The site on the HTH-type transcriptional repressor KstR2 from Arhodomonas is a helical surface rich in aromatic and aliphatic side chains, interspersed with histidines and a few charges. A nanobody binding there has to cover the greasy parts without stranding polar groups away from water. Nothing was tested at the bench, and all structures and effects on binding were computed.

The target sequence was: MVMQDAPGAGDGADTPRERILQAAARLFAEHGFHATGMKELERETGLGRSSLYYQFSSKEEILFEILTRYLRALIAYGNGLLAEPMTAEERLRALSRRVMETIAHHRPELTVCFREQHAIGAERHEAVQALHRDYEAVWAAVLQRGVDDGSFRRGGPFTVKALLGLHHYSYLWLRPDGSRTPREIADEFVDLVLDGLASGD

The starting nanobody was: QVQLQESGGGLVQAGGSLRLSCAASGSISSINSMGWYRQAPGKQRELVAVIVLGFAFYADSVKGRFTISRDNAKNTVYLQMDSLRPEDTAVYYCNALESEGFPQQYWGQGTQVTVSS

Backbone model:
Amino acid sequence: MVMQDAPGAGDGADTPRERILQAAARLFAEHGFHATGMKELERETGLGRSSLYYQFSSKEEILFEILTRYLRALIAYGNGLLAEPMTAEERLRALSRRVMETIAHHRPELTVCFREQHAIGAERHEAVQALHRDYEAVWAAVLQRGVDDGSFRRGGPFTVKALLGLHHYSYLWLRPDGSRTPREIADEFVDLVLDGLASGD
Amino acid sequence: QVQLQESGGGLVQAGGSLRLSCAASGSISSINSMGWYRQAPGKQRELVAVIVLGFAFYADSVKGRFTISRDNAKNTVYLQMDSLRPEDTAVYYCNALESEGFPQQYWGQGTQVTVSS
Repeated sequence: MVMQDAPGAGDGADTPRERILQAAARLFAEHGFHATGMKELERETGLGRSSLYYQFSSKEEILFEILTRYLRALIAYGNGLLAEPMTAEERLRALSRRVMETIAHHRPELTVCFREQHAIGAERHEAVQALHRDYEAVWAAVLQRGVDDGSFRRGGPFTVKALLGLHHYSYLWLRPDGSRTPREIADEFVDLVLDGLASGD
Repeated sequence: QVQLQESGGGLVQAGGSLRLSCAASGSISSINSMGWYRQAPGKQRELVAVIVLGFAFYADSVKGRFTISRDNAKNTVYLQMDSLRPEDTAVYYCNALESEGFPQQYWGQGTQVTVSS
């Protein structure tokens, strides 16, 4: 019974749903969305047809979940930071580090996001874009806390876009075995932007 | 459709300087991020520098020696390479990234930089 295999690090659960999502992300990233069928997912997961279809009615639903769940996790994490008593800088660094850890440790999912997002229909595409706006709003809120308390000289849409661009562009070049860890890279990005944000400029 | 054309490569002695240019043409209005990568024979392509909305980020191996800049009026990104070393020998590639949604990336054909001792 394949459900008895040890869960992957950082997933939190070894469920049929998680097994399907992990297998699909890998197969879609390696072979492409259109080349991967439900039968291949049955083989890769070891799940029967009825178990697979109980979790997801189509591979398009699986793709949608892959495209959206990391955003929901980052939004939830960022909202948690906003609820905690932290300095503005501590909050910004924590968010930055979590984003870089996500990029470093979920590469199949991000490859699918990068390459296959156009395979979903127009209505689902709008839902993905709404989550991107909510995620951007988390960064905006974190910056605004620093503006409100005097820690940061300015926030606003330009600074948010710069932070998003620096972090997300790293998908193209980040290596797990590189000379700098995801945490160190995150701290460098924040240092770079804070030099332009710090009061006294 | 975005097209990237690199120039400025060549042969230079160690300690010397070169300036690379990458001109972008086509549908470039959504390009907010541009960068330089390099690939030495038998090695993987690696980051050299990226510029995102005026913020420059560098690989450790080139920090302090290389400077990336962008001229928005000419849609051109530059890489000023000073204090060149033989280990900087590689084909240098320009990259551009669209900013909307999950970004589409564009690559140039590459320009050879050879640093002799």

Numbering runs sequentially along each chain and follows no antibody scheme. In the starting model, the nanobody's framework and CDRs converged on target Y169, while CDR2 lay against the target's F158 to L166 stretch and L192, and CDR3 reached target F114 and H132. Each mutant was made from, and compared with, the best design so far, here called the parent sequence.

## Mutant 1: L97R

The change L97R replaced a CDR3 leucine that lay against target Y169 and L172. Predicted binding was sharply reduced, and the parent sequence was kept. The model could not place the mutant reliably, so no new contacts could be read. A long, charged side chain was probably hard to accommodate against that ring and leucine.

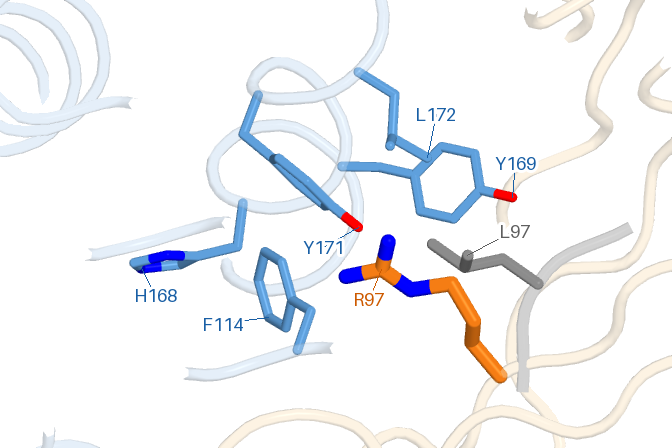
L97R is shown with the old side chain in gray, the new one in orange, and target residues including Y169 and L172 in blue. In every panel, a dashed line is a polar contact in that particular model; the text counts only contacts that most of the models share.

## Mutant 2: A56F

In CDR2, A56 only grazed target L192. With A56F, the nanobody was far less likely to bind, by the model, and the alanine stayed. No dependable complex emerged. The ring may have crowded its own loop, though there were no contacts to confirm this.

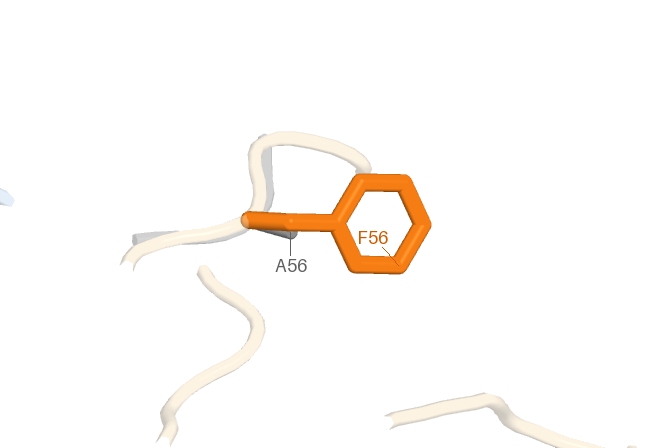
A56F is shown with no target residue near enough to be drawn.

## Mutant 3: N95S

N95S shortened a CDR3 side chain that hydrogen-bonded to target Y169. Predicted binding was reduced, so the change was dropped. Serine kept the hydrogen bond and packed against the ring, while contacts elsewhere rearranged: binder E100 paired with target K161, and binder L97 left target L172. Evidently a hydrogen bond alone was not enough, and asparagine's reach may have mattered.

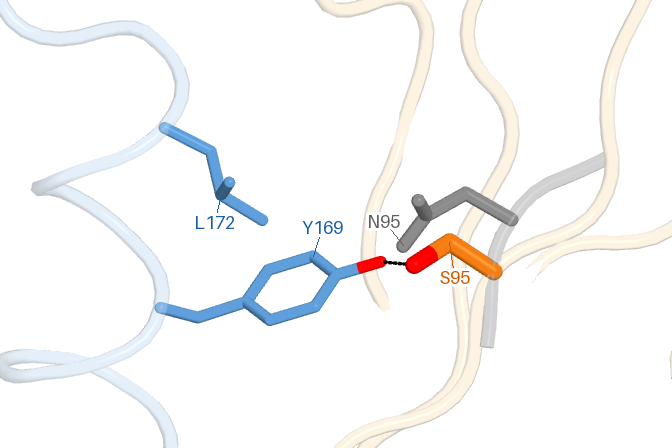
N95S is shown with target Y169 and L172.

## Mutant 4: Y58D

Y58 in CDR2 made a backbone hydrogen bond to target R180. The Y58D mutant was less likely to bind, by the model, and was set aside. The bond survived, so the contacts did not explain the loss. The tyrosine may have helped support the nanobody's own structure.

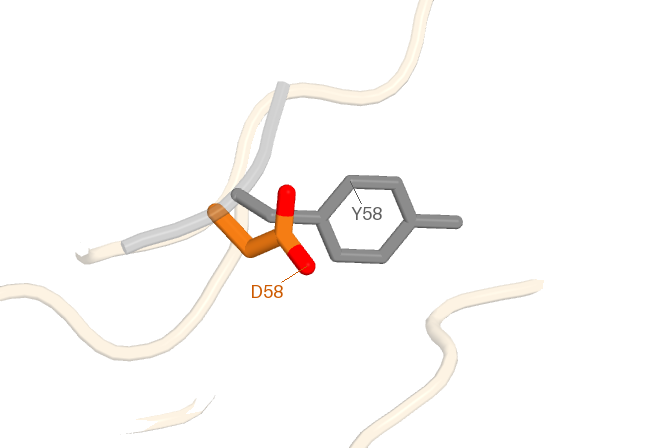
Y58D is shown without target residues, since none lies close enough.

## Mutant 5: G35V

G35V added a branched side chain at the end of CDR1, where glycine had scarcely met target Y169. This reduced predicted binding, and glycine was retained. Valine did pack against the tyrosine, but the extra bulk may have taken space that the ring needed to settle against the nanobody.

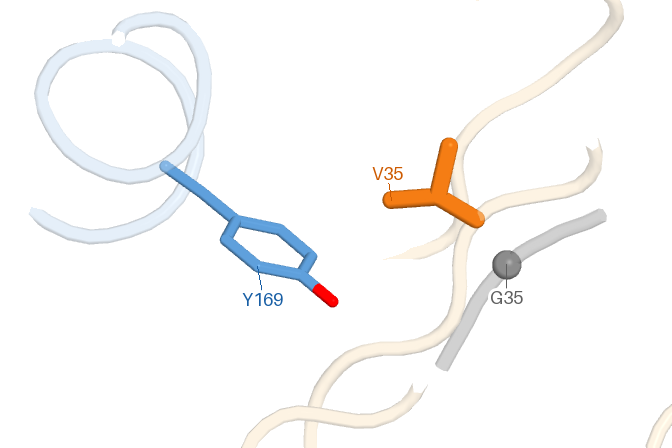
G35V is shown with target Y169.

## Mutant 6: S33A

S33A removed the hydroxyl from a CDR1 serine resting on target Y169. Predicted binding improved, and this mutant became the parent sequence. Alanine kept the same contact, although binder L97 lost touch with target L172. The serine had made no hydrogen bond to the target, so a plain methyl group was probably cheaper to bury against the ring.

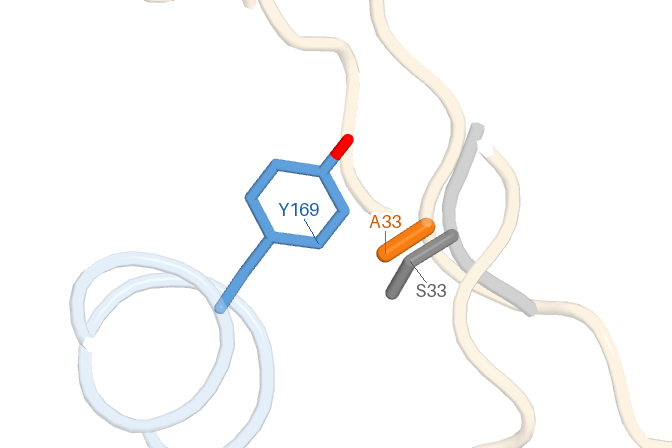
S33A is shown with target Y169.

## Mutant 7: F55L, F57R, L97V, F102H

In CDR2, F55L and F57R replaced rings that together covered target A162, W173, F189, L192, V193 and nearby charged residues. In CDR3, L97V trimmed a contact with target F114 and Y169, and F102H altered one with target Q117. Predicted binding fell steeply, and none of the changes was kept. The model found no convincing arrangement. Losing hydrophobic surface in both loops was a plausible cause, but no single change could be blamed.

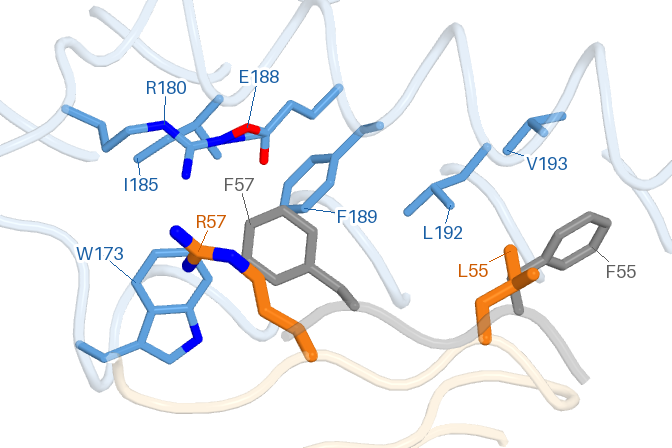
F57R and F55L are shown with target residues including W173, F189, L192 and V193.

## Mutant 8: P103F

P103F put an aromatic ring in place of a CDR3 proline lying on target F114. Predicted binding was essentially unchanged, and the parent sequence stood. The phenylalanine kept that contact and also reached target H168. The added packing may have been offset by losing proline's restraint on the loop.

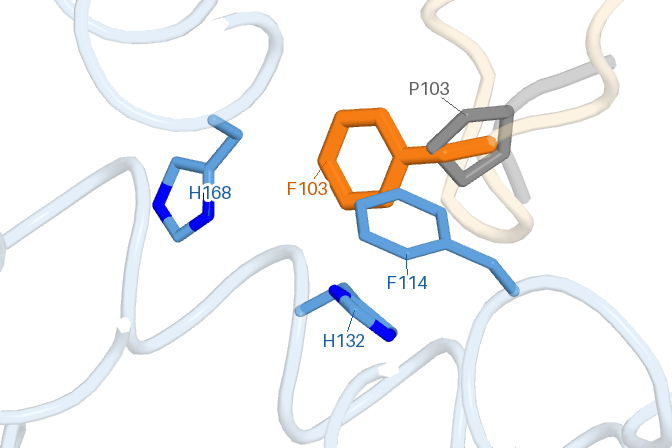
P103F is shown with target F114, H132 and H168.

## Mutant 9: Q105F

Q105, late in CDR3, was by now only brushing target L172. Q105F made the nanobody more likely to bind, by the model, and joined S33A in the parent sequence. The new ring packed among target F114, Y169, Y171 and L172, an aromatic and aliphatic cluster that probably suited it better than a polar amide. The nanobody also shifted, so that its N32 hydrogen-bonded to the backbone of target K161, while its Y37 and F57 left target W173.

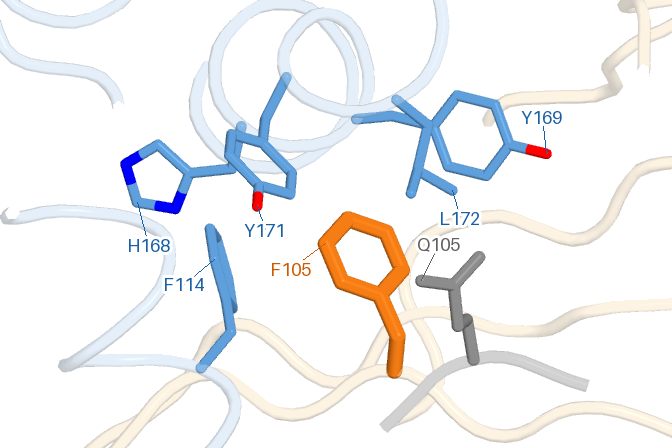
Q105F is shown with target F114, H168, Y169, Y171 and L172.

## Mutant 10: S30R, N32P, G35D, L97F

S30R, N32P and G35D fell in CDR1, where S30 skimmed target K161, N32 bonded to that lysine's backbone, and G35 lay just within reach of target Y169. L97F enlarged the CDR3 leucine on target H168 and Y169. Predicted binding was greatly reduced, and the set was discarded. The nanobody moved, bringing its R30 and P32 onto target F158. Binder F97 made broad contacts, but binder Y37 and V50 came off target Y169. Aspartate against that ring and proline's inability to donate the hydrogen bond were both possible costs.

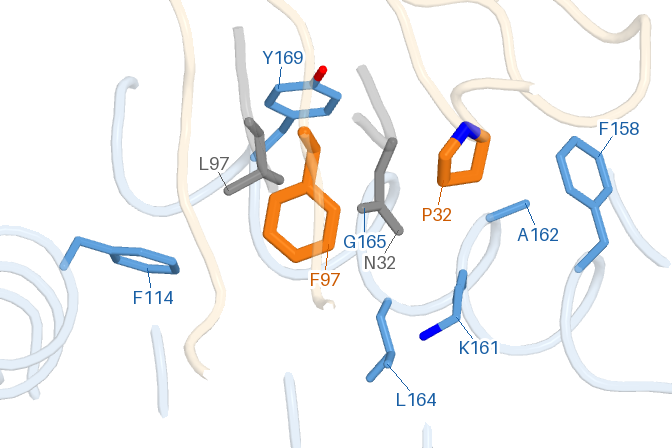
L97F and N32P are shown with target residues including F114, F158, K161 and Y169.

## Mutant 11: F55S, G101K, F102Y, F105S

F55S and F105S removed rings from target L192 and the cluster around target Y171, respectively. G101K altered a glycine whose backbone bonded to target H132 and E136, and F102Y added a hydroxyl to a ring nestled among target residues including C113, Q117 and V128. By the model, this mutant was much less likely to bind, and it went no further. In the shifted complex, binder K101 found no stable partner and Y102 hardly reached the target. Binder S55 bonded to the backbone of target L192, but S105 retained only target Y169. The loss of CDR3 packing probably contributed.

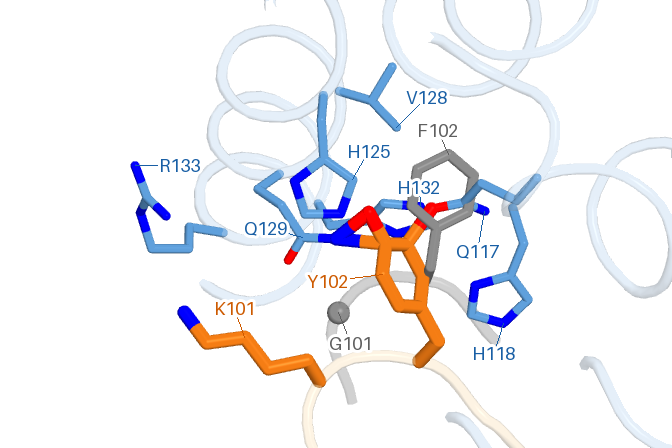
F102Y and G101K are shown with target residues including Q117, V128, Q129 and H132.

## Mutant 12: S30A, N95Q, S99K, G101N

S30A changed a CDR1 residue at the fringe of target K161. N95Q, S99K and G101N changed CDR3 residues that hydrogen-bonded to target Y169, to H168, and to H132 and E136, respectively. Predicted binding dropped a long way, leaving the parent sequence in place. The nanobody shifted and all those bonds disappeared, with the new residues making glancing contact at most. Together, the longer side chains probably could not reproduce the loop's close polar fit.

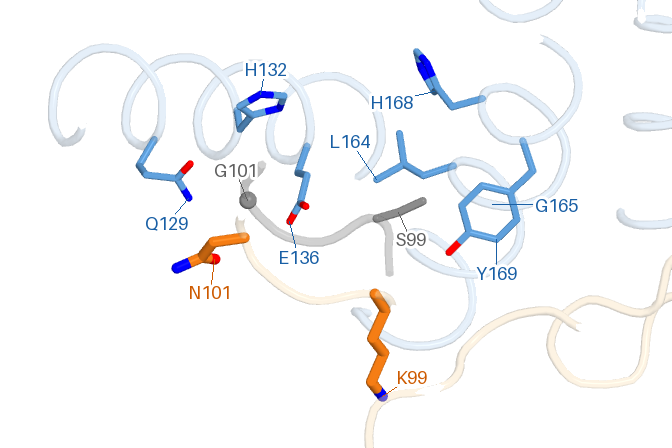
G101N and S99K are shown with target residues including Q129, H132, E136 and H168.

## Mutant 13: N32I

N32I replaced the CDR1 asparagine that bonded to the backbone of target K161 and packed against target K161 and G165. Predicted binding was heavily reduced, and asparagine stayed. Isoleucine made only marginal contact, binder F57 slipped off target L166 and L192, and binder S99 lost its bond to target H168. In this setting, the change seemed to surrender a hydrogen bond without gaining packing in return.

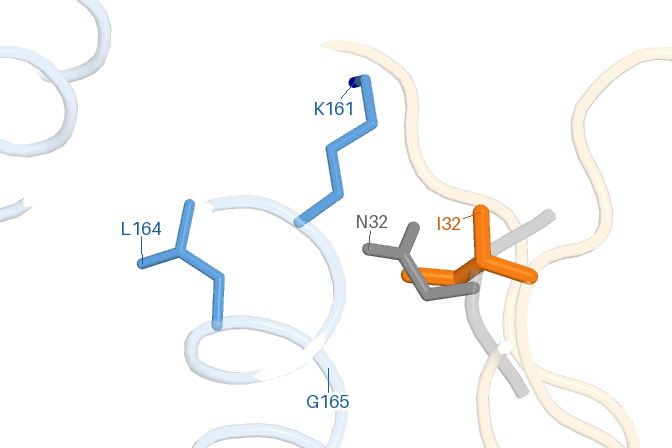
N32I is shown with target K161, L164 and G165.

## Mutant 14: S29A, F55S, P103V, F105L

S29A lay in CDR1 at the edge of target K161, and F55S took the CDR2 ring off target L192. P103V replaced a proline touching target C113, F114, Q117 and H132, while F105L shrank the ring amid target F114, Y169, Y171 and L172. The combination was far less likely to bind, by the model, and was not carried forward. Its placement was too uncertain to interpret. Removing rings from separate hydrophobic patches may have been too costly, though the changes could not be disentangled.

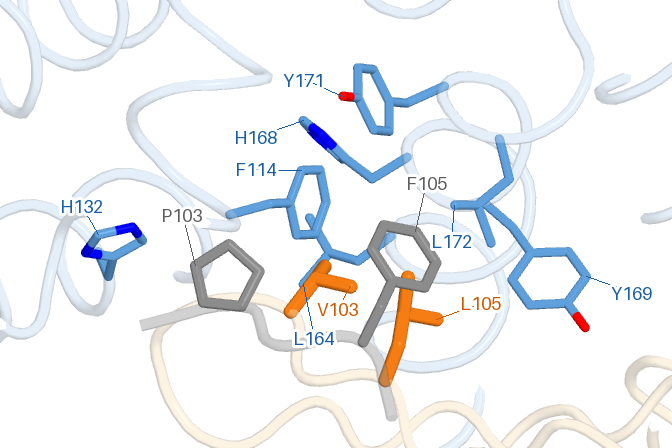
F105L and P103V are shown with target residues including F114, H132, Y169 and Y171.

## Mutant 15: S99H

S99 in CDR3 hydrogen-bonded to target H168. S99H left predicted binding about where it was, and the serine remained. Histidine bonded to target E136 instead and packed against target Y135, L164 and H168. There was evidently room for the ring, but the new interactions seemed only to compensate for the old one.

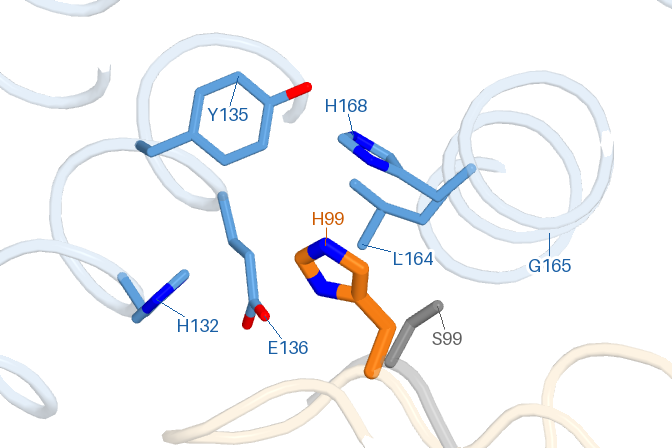
S99H is shown with target residues including Y135, E136, L164 and H168.

## Mutant 16: N32I, S99H, F102G, P103F

N32I and S99H replaced the residues bonded to target K161 and H168, respectively. F102G removed the ring lying among target residues including C113, Q117 and V128, and P103F replaced the neighboring proline on target F114 and H132. Predicted binding improved, and all four changes entered the parent sequence.

Binder I32 now packed against target K161, L164 and G165, and binder H99 bonded to target H132 and leaned on L164. Binder F103 sat among target F114, H132, Y135 and H168, while binder G102 made little contact and G101 lost its backbone bonds. Singly, N32I had greatly reduced predicted binding, S99H had been neutral, and so had P103F in an earlier parent sequence. Glycine may have freed the loop to seat both new rings, but F102G was never tried alone, so the gain belonged to the combination.

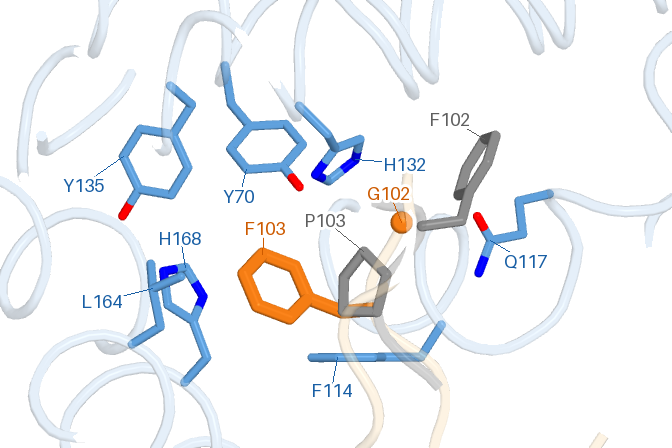
P103F and F102G are shown with target residues including F114, H132, Y135 and H168.

## Mutant 17: L97G, H99K, F103L, F105L

Within CDR3, L97G removed the side chain on target H168 and Y169, and H99K replaced the ring bonded to target H132. F103L and F105L exchanged the phenylalanines flanking target F114 for leucines. Predicted binding was reduced, and the parent sequence was retained. Binder G97 and K99 made little or no contact, L103 held only target F114, and L105 lost it. The nanobody shifted, pulling its I32 off the target helix. The leucines probably filled this aromatic region less well, though the other changes may have shared the blame.

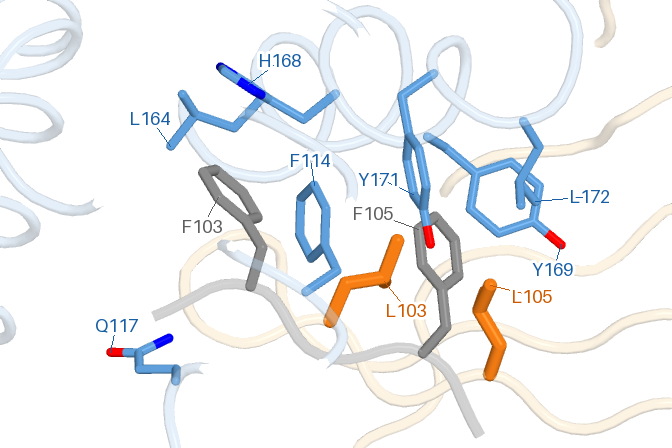
F103L and F105L are shown with target residues including F114, H168, Y169 and Y171.

## The resulting design

The best design was mutant 16, carrying N32I, S33A, S99H, F102G, P103F and Q105F. By the model it was far more likely to bind than the starting nanobody, and its interface was predicted with confidence.

Its sequence was: QVQLQESGGGLVQAGGSLRLSCAASGSISSIIAMGWYRQAPGKQRELVAVIVLGFAFYADSVKGRFTISRDNAKNTVYLQMDSLRPEDTAVYYCNALEHEGGFQFYWGQGTQVTVSS

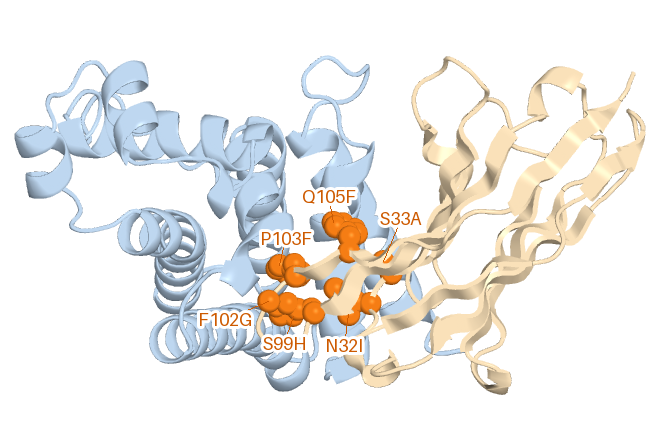
The whole final complex is shown with the target in pale blue, the binder in pale orange, and side chains that differ from the start as orange spheres.

The predictions favored a close, largely nonpolar fit around target Y169, made by binder A33, Y37, V50 and L97, with N95 supplying a hydrogen bond. Small residues suited binder positions 33 and 35. The clearest lesson was phenylalanine at binder position 105, among target F114, Y169, Y171 and L172. Binder F103 and H99 extended the coverage toward target H132, and I32 packed near target L164, but these were favored only as a set with G102. In CDR2, binder V52, L53, F55 and F57 covered the hydrophobic surface formed by target F158, A162, L166, F189, L192 and V193, although none was tested singly.

The predictions argued against arginine at binder position 97, bulk at 35 or 56, serine at 95, aspartate at 58, and isoleucine at 32 on its own. Combinations that stripped the rings from binder positions 55, 57 or 105 also fared poorly. Overall, they favored well-seated rings and aliphatic side chains on this target's hydrophobic patches, with polar groups placed where they had a partner.